The binder covers a largely helical surface of a phage minor structural protein, where nonpolar leucine, valine and methionine side chains lie among charged arginines, aspartates and glutamates. It is an 89-residue minibinder that meets this surface mainly through its second helix, with further contacts from its first.

Target sequence: MTETLPTWAMLLAAVIGSGATGTFTAWLLKRFDKPTVLDRAVRELLLCRLEDLRHEMVADHHGVADEDLKGRSQRLYDLYHEMGGNGHGTALNQDIQQAPIAPRQ

Starting binder sequence: LSPRLKALLKRIAKLMLQYAVLIKEARGEVSKNASRNLDDVYAFLGEHAIKLKKAPEDKKQGIEDEMEAGIKKHEAIVAELQKALAAQN

This is the structural model for those sequences.
């Protein structure tokens, strides 16, 4: 790649700390404007968000996923899978679905 | 990609950044709302990408109209959450 992300977009991604996935993928969409590139870019976006949700479960909820998190993960995974996603995204969603649900407070 | 679709995708990318900033900067319910809306934007993009892939050329303008309506809704939500963030500080 000969093009780089705008400097302030990279700084925002670093502040967010979530792997810079939304900013990077938005840059990728600008770089590739054919329909087949769009499909791949959206699939990568969905994968990155699934990674973010799994990270939230592990880092913020200590391996527990409540029904809200499981629902959000499954919705994103269903779209990811419909777009031809497999392997890695399947494992991410499976980890979230198999996690124990938080006890009622 | 049409010039309209490219513009819509840039607006979606901006919404993703705006929600991500809100998640980090806000607390409590504002941050949780921003996170849920970010997931909605990801799903919204995926759903419309699938529709555009399957649609014949003469139906694509209607899908882009739907995309723009949803983008405007999210832009309003971002404005509301940014106002709520300012009230937290």

All structures and binding effects described here are predicted by computation, and none is measured in a laboratory. Each round starts from the best design so far and is compared with it. Changes are always made to the binder.

## Round 1: L45F

What happens when L45F puts an aromatic ring on helix 2?

Result: Predicted affinity falls sharply. Binder L45 rests against target V42, whereas the phenylalanine variant has no reliable bound model. The ring is probably too bulky for this spot, and leucine stays.

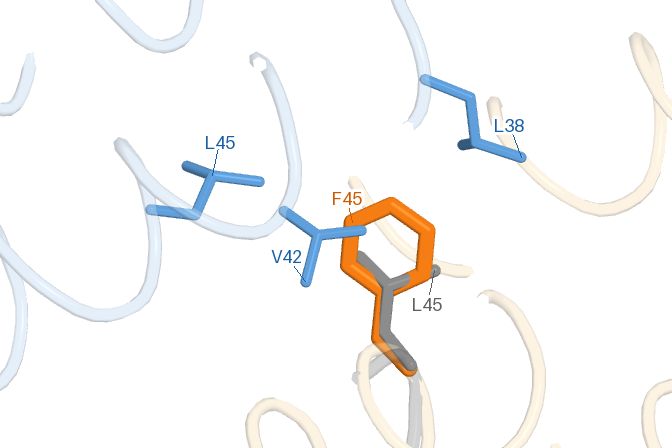
L45F near target L38, V42 and L45, with the old side chain in gray, the new one in orange and target residues in blue. In every panel, a dashed line is a polar contact in that particular model; the text follows the consensus of the predictions, so the two can differ.

## Round 2: K10R

Does K10R, which trades one positive side chain for another on helix 1, make a difference?

Result: Predicted affinity is essentially unchanged. The lysine has no lasting contact with the target, and the arginine reaches target L29 without evident benefit. The change is not kept.

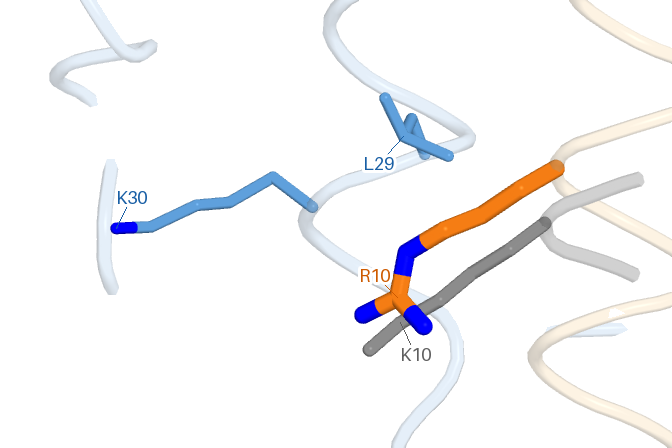
K10R beside target L29 and K30.

## Round 3: I50H

How does the interface respond to I50H on helix 2?

Result: The modelled interface deteriorates severely. The isoleucine lies against target E82 and M83, but with histidine the binder cannot be placed with confidence. A flat, polar ring seems a poor substitute for aliphatic packing, so the change is dropped.

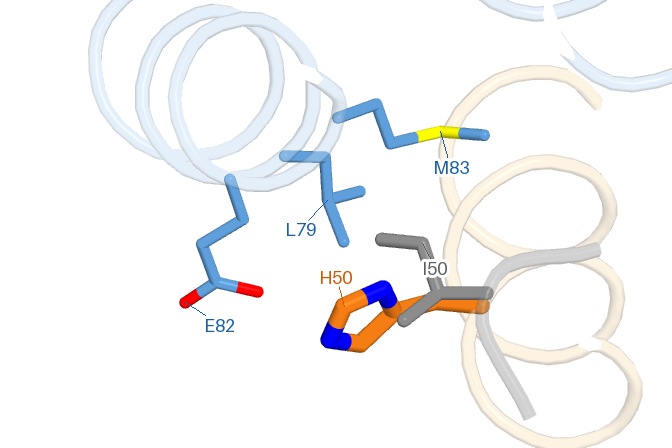
I50H with target L79, E82 and M83.

## Round 4: M16I, K24I, Y42E

What follows from combining M16I and K24I on helix 1 with Y42E on helix 2?

Result: Predicted affinity decreases greatly, and the set is discarded. Beforehand, binder M16 grazes target L45, binder K24 meets target I16, and binder Y42 lies against target L45 and R49. Afterward, no dependable pose emerges. Losing the tyrosine ring is a plausible cause, though the three effects cannot be separated.

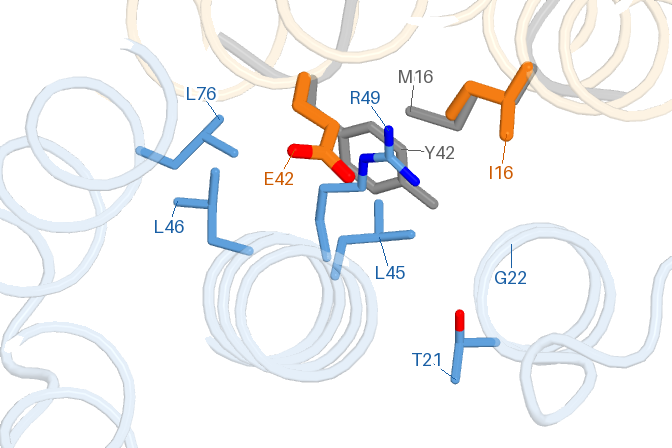
Y42E and M16I, laid onto the earlier design's pose, near target T21, G22, L45 and R49.

## Round 5: I50N

What does the small amide introduced by I50N do on helix 2?

Result: Predicted affinity falls. The isoleucine's packing with target E82 and M83 gives way to an uncertain binding arrangement. Like histidine, asparagine brings polarity to a position that appears to prefer hydrocarbon. Isoleucine remains.

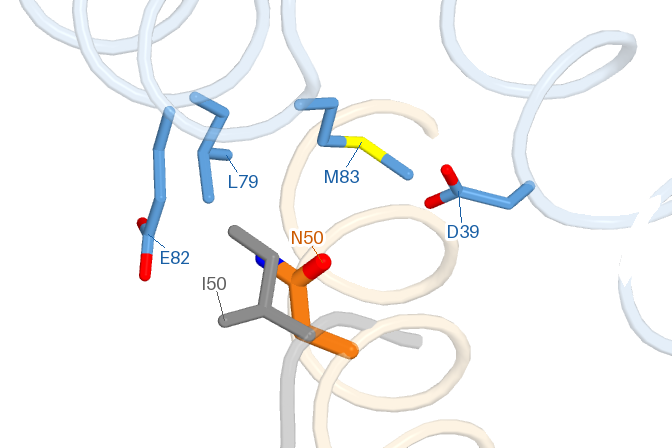
I50N among target D39, L79, E82 and M83.

## Round 6: K6R, S35Y, D39Y

How does the design fare with K6R on helix 1 plus S35Y and D39Y on helix 2?

Result: The modelled interface deteriorates, so none is kept. Originally, binder K6 forms a salt bridge with target D33, while binder D39 pairs with target R49 and R72, which binder S35 brushes. The variant has no trustworthy pose. Two large rings may crowd the arginines, but no change is tested alone.

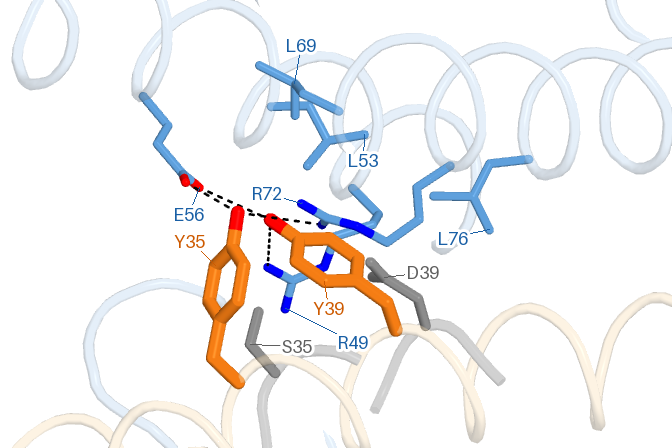
D39Y and S35Y near target R49, L53, E56 and R72.

## Round 7: A20D

What is the effect of adding a negative charge to helix 1 with A20D?

Result: Predicted affinity rises, and A20D is carried forward. The alanine touches target I16, whereas the aspartate has no consistent partner in this model. Elsewhere, binder L1 gains a backbone hydrogen bond to target D33. The contacts at the changed position do not explain the gain.

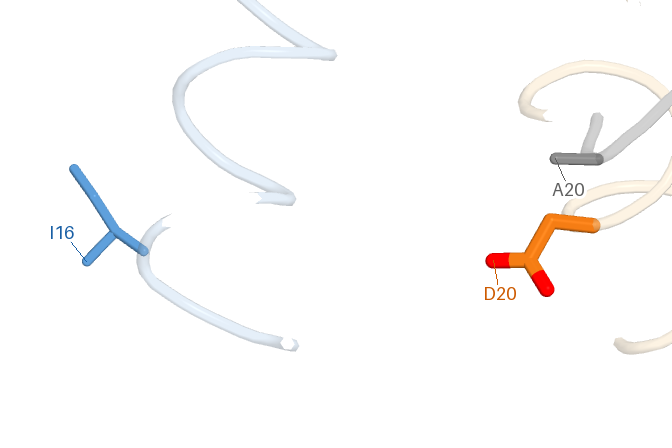
A20D beside target I16.

## Round 8: L1K, D40Q, I50R

Where does the design end up with L1K in the opening loop and D40Q and I50R on helix 2?

Result: Predicted affinity decreases. L1K loses the hydrogen bond to target D33, and D40Q reduces a salt bridge with target R75 to a faint touch. Binder R50 contacts target M83 and pairs with target E82, but binder K54 loses its own bridge to that glutamate. The new charge pair may therefore only replace an old one. All three are dropped.

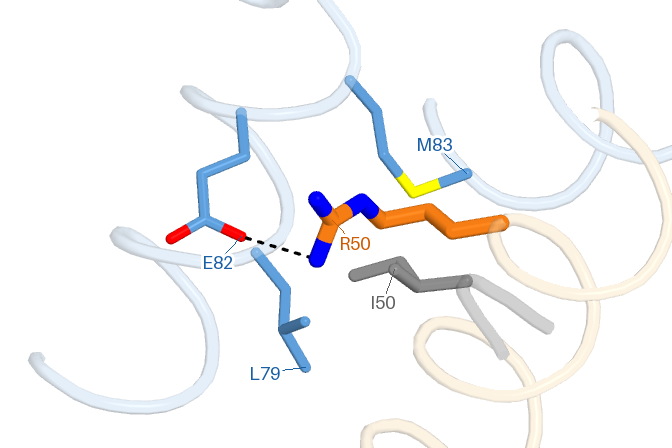
I50R with target L79, E82 and M83.

## Round 9: D39S

What happens when D39S removes a negative charge from helix 2?

Result: The modelled interface improves, and D39S joins the best design so far. The aspartate forms salt bridges with target R49 and R72 and touches target L53. Serine hydrogen-bonds to both arginines and still sits against R72, although binder L1 loses its backbone bond to target D33. A small neutral hydroxyl may satisfy the arginines while being easier to strip of water than a carboxylate.

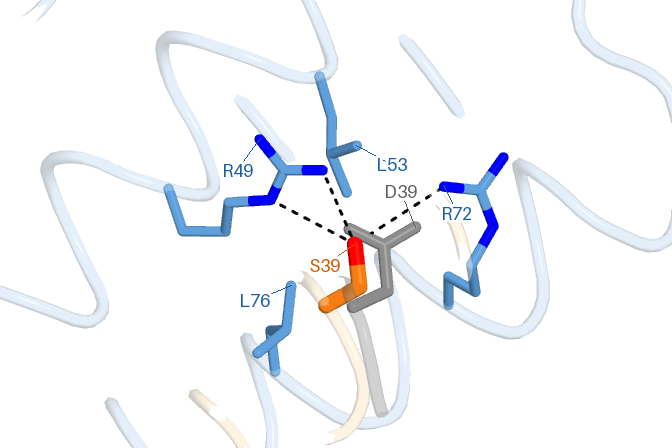
D39S among target R49, L53, R72 and L76.

## Round 10: K6Y

How does K6Y, an exchange of charge for a ring on helix 1, turn out?

Result: Predicted affinity falls. The lysine's salt bridge with target D33 disappears, the tyrosine only skims target L29, and binder A13 loses contact with target A26. The ring apparently offers too little in return, so lysine stays.

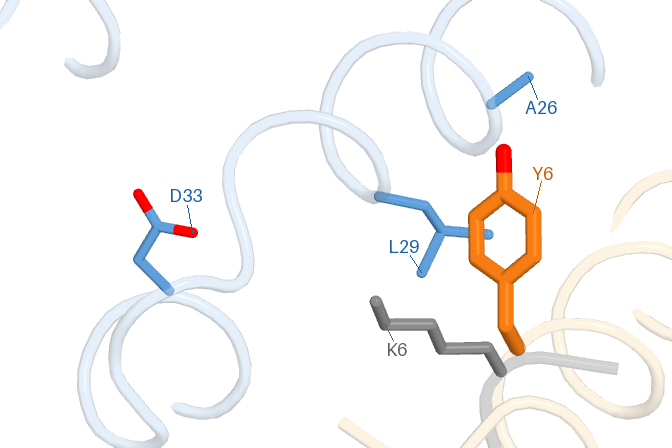
K6Y near target A26, L29 and D33.

## Round 11: L1V, D20G, L45V

What comes of shrinking three residues, with L1V in the loop, D20G on helix 1 and L45V on helix 2?

Result: Predicted affinity decreases steeply, and the set is rejected. Binder V1 still touches target D33 but lacks the backbone hydrogen bond that leucine makes in this comparison. Glycine likewise loses a bond, seen here, from binder D20 to the backbone of target T21. Binder V45 still meets target V42. Glycine and valine both favor helices less than the residues they replace, which may add to the cost.

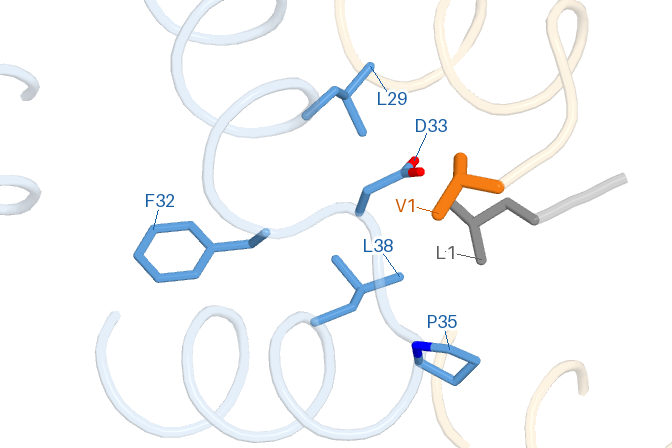
L1V with target L29, F32, D33, P35 and L38.

## Round 12: F44S

Does it matter when F44S replaces a ring on helix 2 with a hydroxyl?

Result: Predicted affinity increases, and F44S is retained. The phenylalanine has no stable target contact, and the serine only just reaches target R75. Contacts explain little here, though removing an unused hydrophobic group near a charged surface may help.

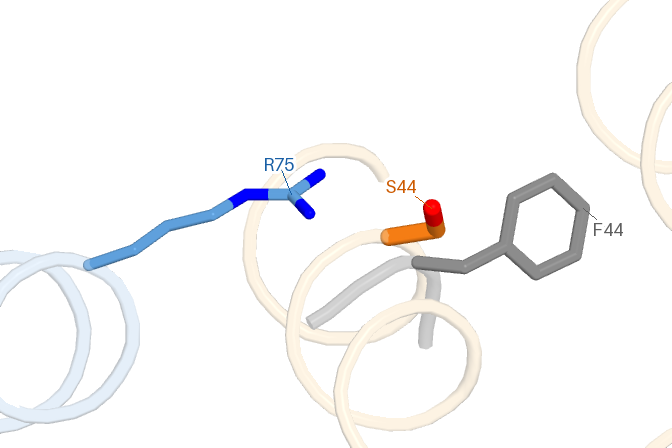
F44S beside target R75.

## Round 13: L1V, A13W, I50H

What is the joint effect of L1V in the loop, A13W on helix 1 and I50H on helix 2?

Result: The modelled interface deteriorates greatly, and nothing is kept. Binder position 1 still touches target F32, while A13W exchanges target A26 and L29 for F24 and T25. Binder H50 merely brushes target D39, E82 and M83, where isoleucine packs against the latter two. Binder L9 also loses target L38, and binder K54 its bridge to target E82. Round 3 makes histidine a likely contributor.

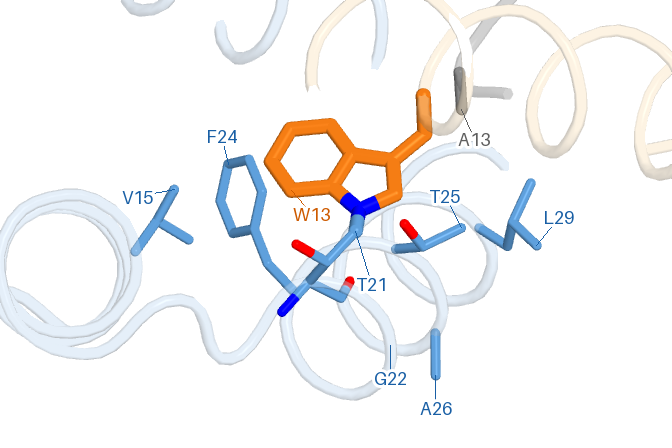
A13W near target F24, T25, A26 and L29.

## Round 14: I50L

How does I50L, which moves a side-chain branch on helix 2, compare?

Result: Predicted affinity holds about level. Leucine lies against target E82 and M83 just as isoleucine does, suggesting that aliphatic character matters more than exact branching. The best design so far keeps isoleucine.

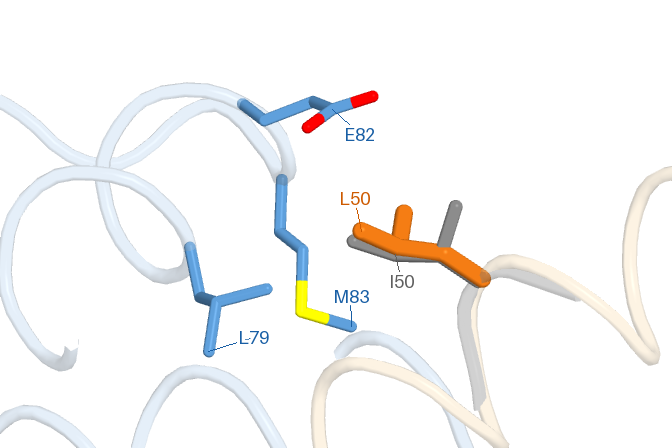
I50L with target L79, E82 and M83.

## Round 15: R36K, S39D, E47R

What happens when R36K, S39D and E47R rearrange the charged groups along helix 2?

Result: Predicted affinity decreases, so the changes are set aside. Binder K36 adds a salt bridge with target D68, and binder D39 restores those with target R49 and R72. E47R keeps contact with target L79 but loses the bridge to target R75, which it may now repel. Binder S35 also loses a backbone hydrogen bond to target R72. Extra salt bridges do not guarantee a better prediction.

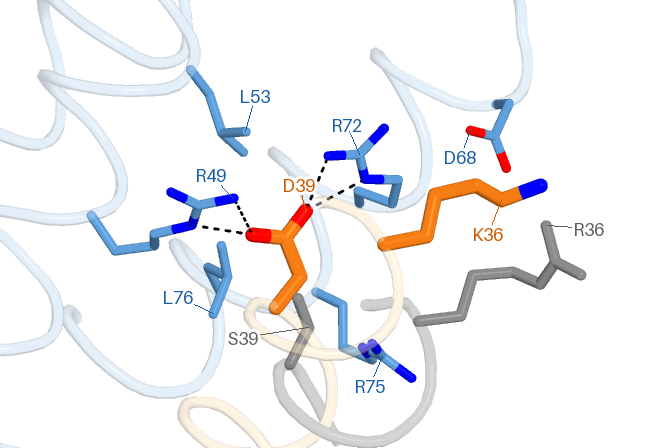
S39D and R36K near target R49, D68, R72 and R75.

## Round 16: S39P

What does S39P do to the interface on helix 2?

Result: There is a large fall in predicted affinity. Serine hydrogen-bonds to target R49 and R72, while the proline variant yields no convincing complex. Proline lacks both the hydroxyl and a backbone amide hydrogen, so it probably removes those bonds and distorts the helix. Serine stays.

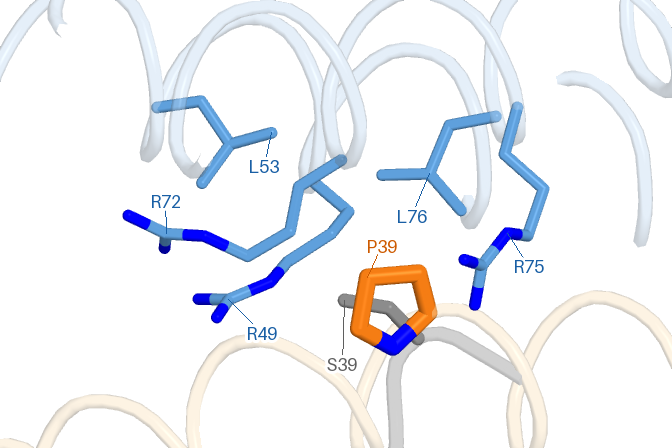
S39P among target R49, L53, R72, R75 and L76.

## Round 17: K10E, K32E, L38A

How do K10E on helix 1 and K32E and L38A on helix 2 perform together?

Result: Predicted affinity rises, and all three are carried forward. Neither lysine has a regular target partner, but binder E32 hydrogen-bonds to target H61 and binder E10 grazes target W8. L38A gives up most of its contact with target R49. Elsewhere, binder M16 settles against target L45, binder L17 leaves target G22, and binder S35 loses its backbone bond to target R72. The new hydrogen bond or reduced positive charge near the target's arginines could help, but no single change can be credited.

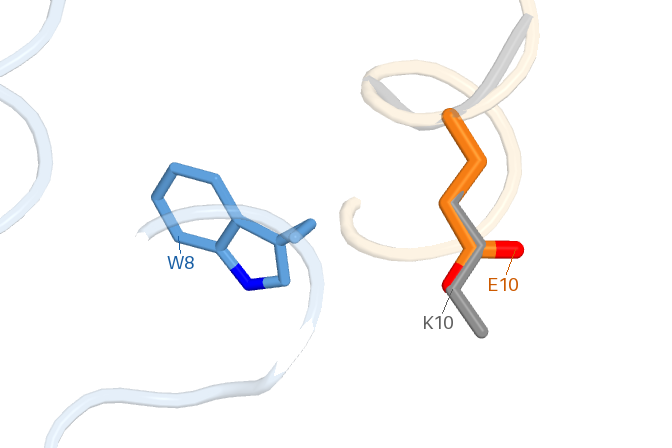
K10E beside target W8, with the old binder laid onto the new pose.

## Round 18: Y42D, G46V, K54R

What results from making Y42D, G46V and K54R together on helix 2?

Result: The modelled interface deteriorates badly, and the set is dropped. Before the changes, binder Y42 rests on target L45 and R49, binder G46 lightly touches target V42, L79 and M83, and binder K54 pairs with target E82. The variant cannot be positioned reliably. Losing the ring and crowding the space beside glycine are both possible causes.

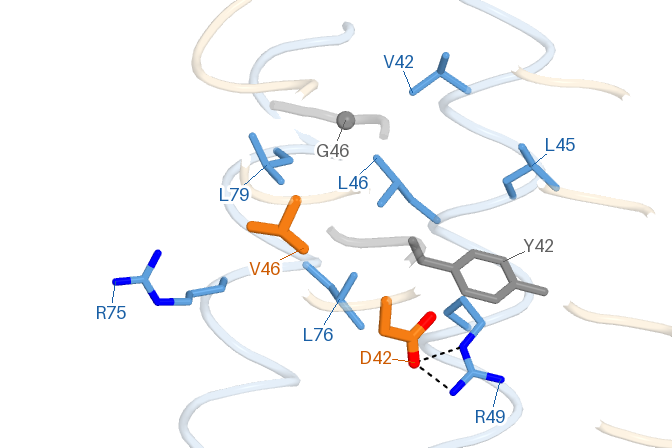
Y42D and G46V near target V42, L45, R49 and L79.

## Round 19: E32K, S35R, S39D

How does the design respond to E32K, S35R and S39D on helix 2?

Result: Predicted affinity falls, and none is retained. E32K loses the bond to target H61. S35R trades hydrogen bonds with target R49, E56 and R72 for salt bridges with target E56 and D60, while S39D turns hydrogen bonds with the two arginines into salt bridges. Binder R36 gains a bridge to target D68 and binder L17 regains target G22, but binder M16 loses target L45. The added charge pairs apparently fail to offset the losses.

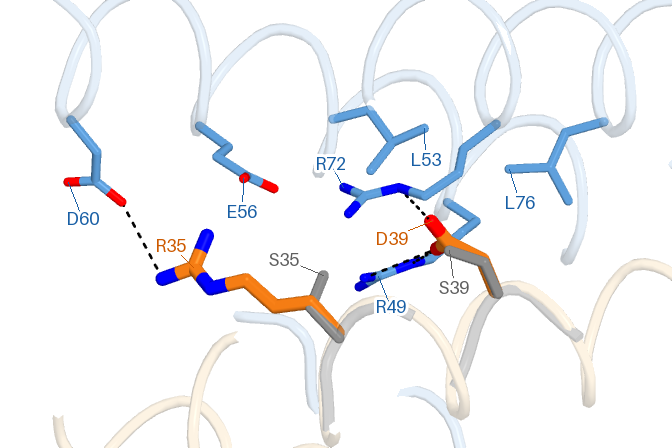
S35R and S39D near target R49, E56, D60 and R72, with the old binder laid onto the new pose.

## The best design overall

The design from round 17 ranks highest, with predicted affinity far above that of the start and a confidently modelled interface. It carries K10E, A20D, K32E, L38A, D39S and F44S.

Final binder sequence: LSPRLKALLERIAKLMLQYDVLIKEARGEVSENASRNASDVYASLGEHAIKLKKAPEDKKQGIEDEMEAGIKKHEAIVAELQKALAAQN

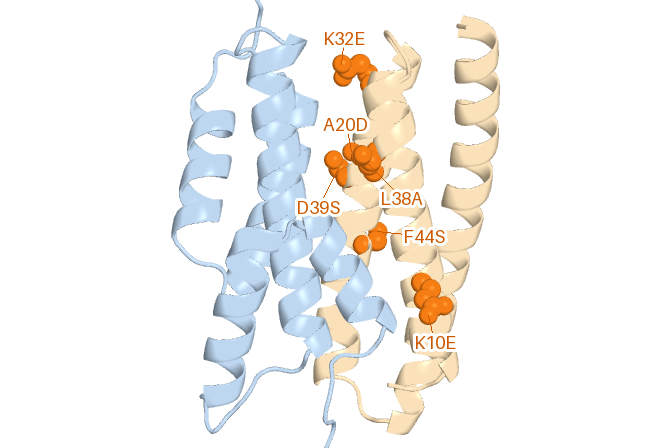
The whole final complex, with the target in pale blue, the binder in pale orange and side chains that differ from the start as orange spheres.

## What this target wants from a binder

The predictions favor a nonpolar stripe along helix 2: binder Y42 against target L45 and R49, binder L45 and A49 against target V42, and isoleucine or leucine at binder position 50 against target E82 and M83. On helix 1, binder L9, M16 and L17 extend the packing to target L38, L45 and V15, respectively.

Beside target R49 and R72, they favor small hydrogen-bonding side chains, namely binder S39 and, less certainly, S35. Complementary charges border the stripe, with binder D40 and E47 pairing with target R75, binder K53 with target D39, and binder K54 with target E82. Binder E32 adds a hydrogen bond to target H61, while binder D20 and S44 are favored despite little direct contact.

The predictions argue against polar residues at binder position 50, phenylalanine at 45, and proline or aspartate at 39. Acidic replacements for binder Y42 also look unfavorable, although they appear only alongside other changes.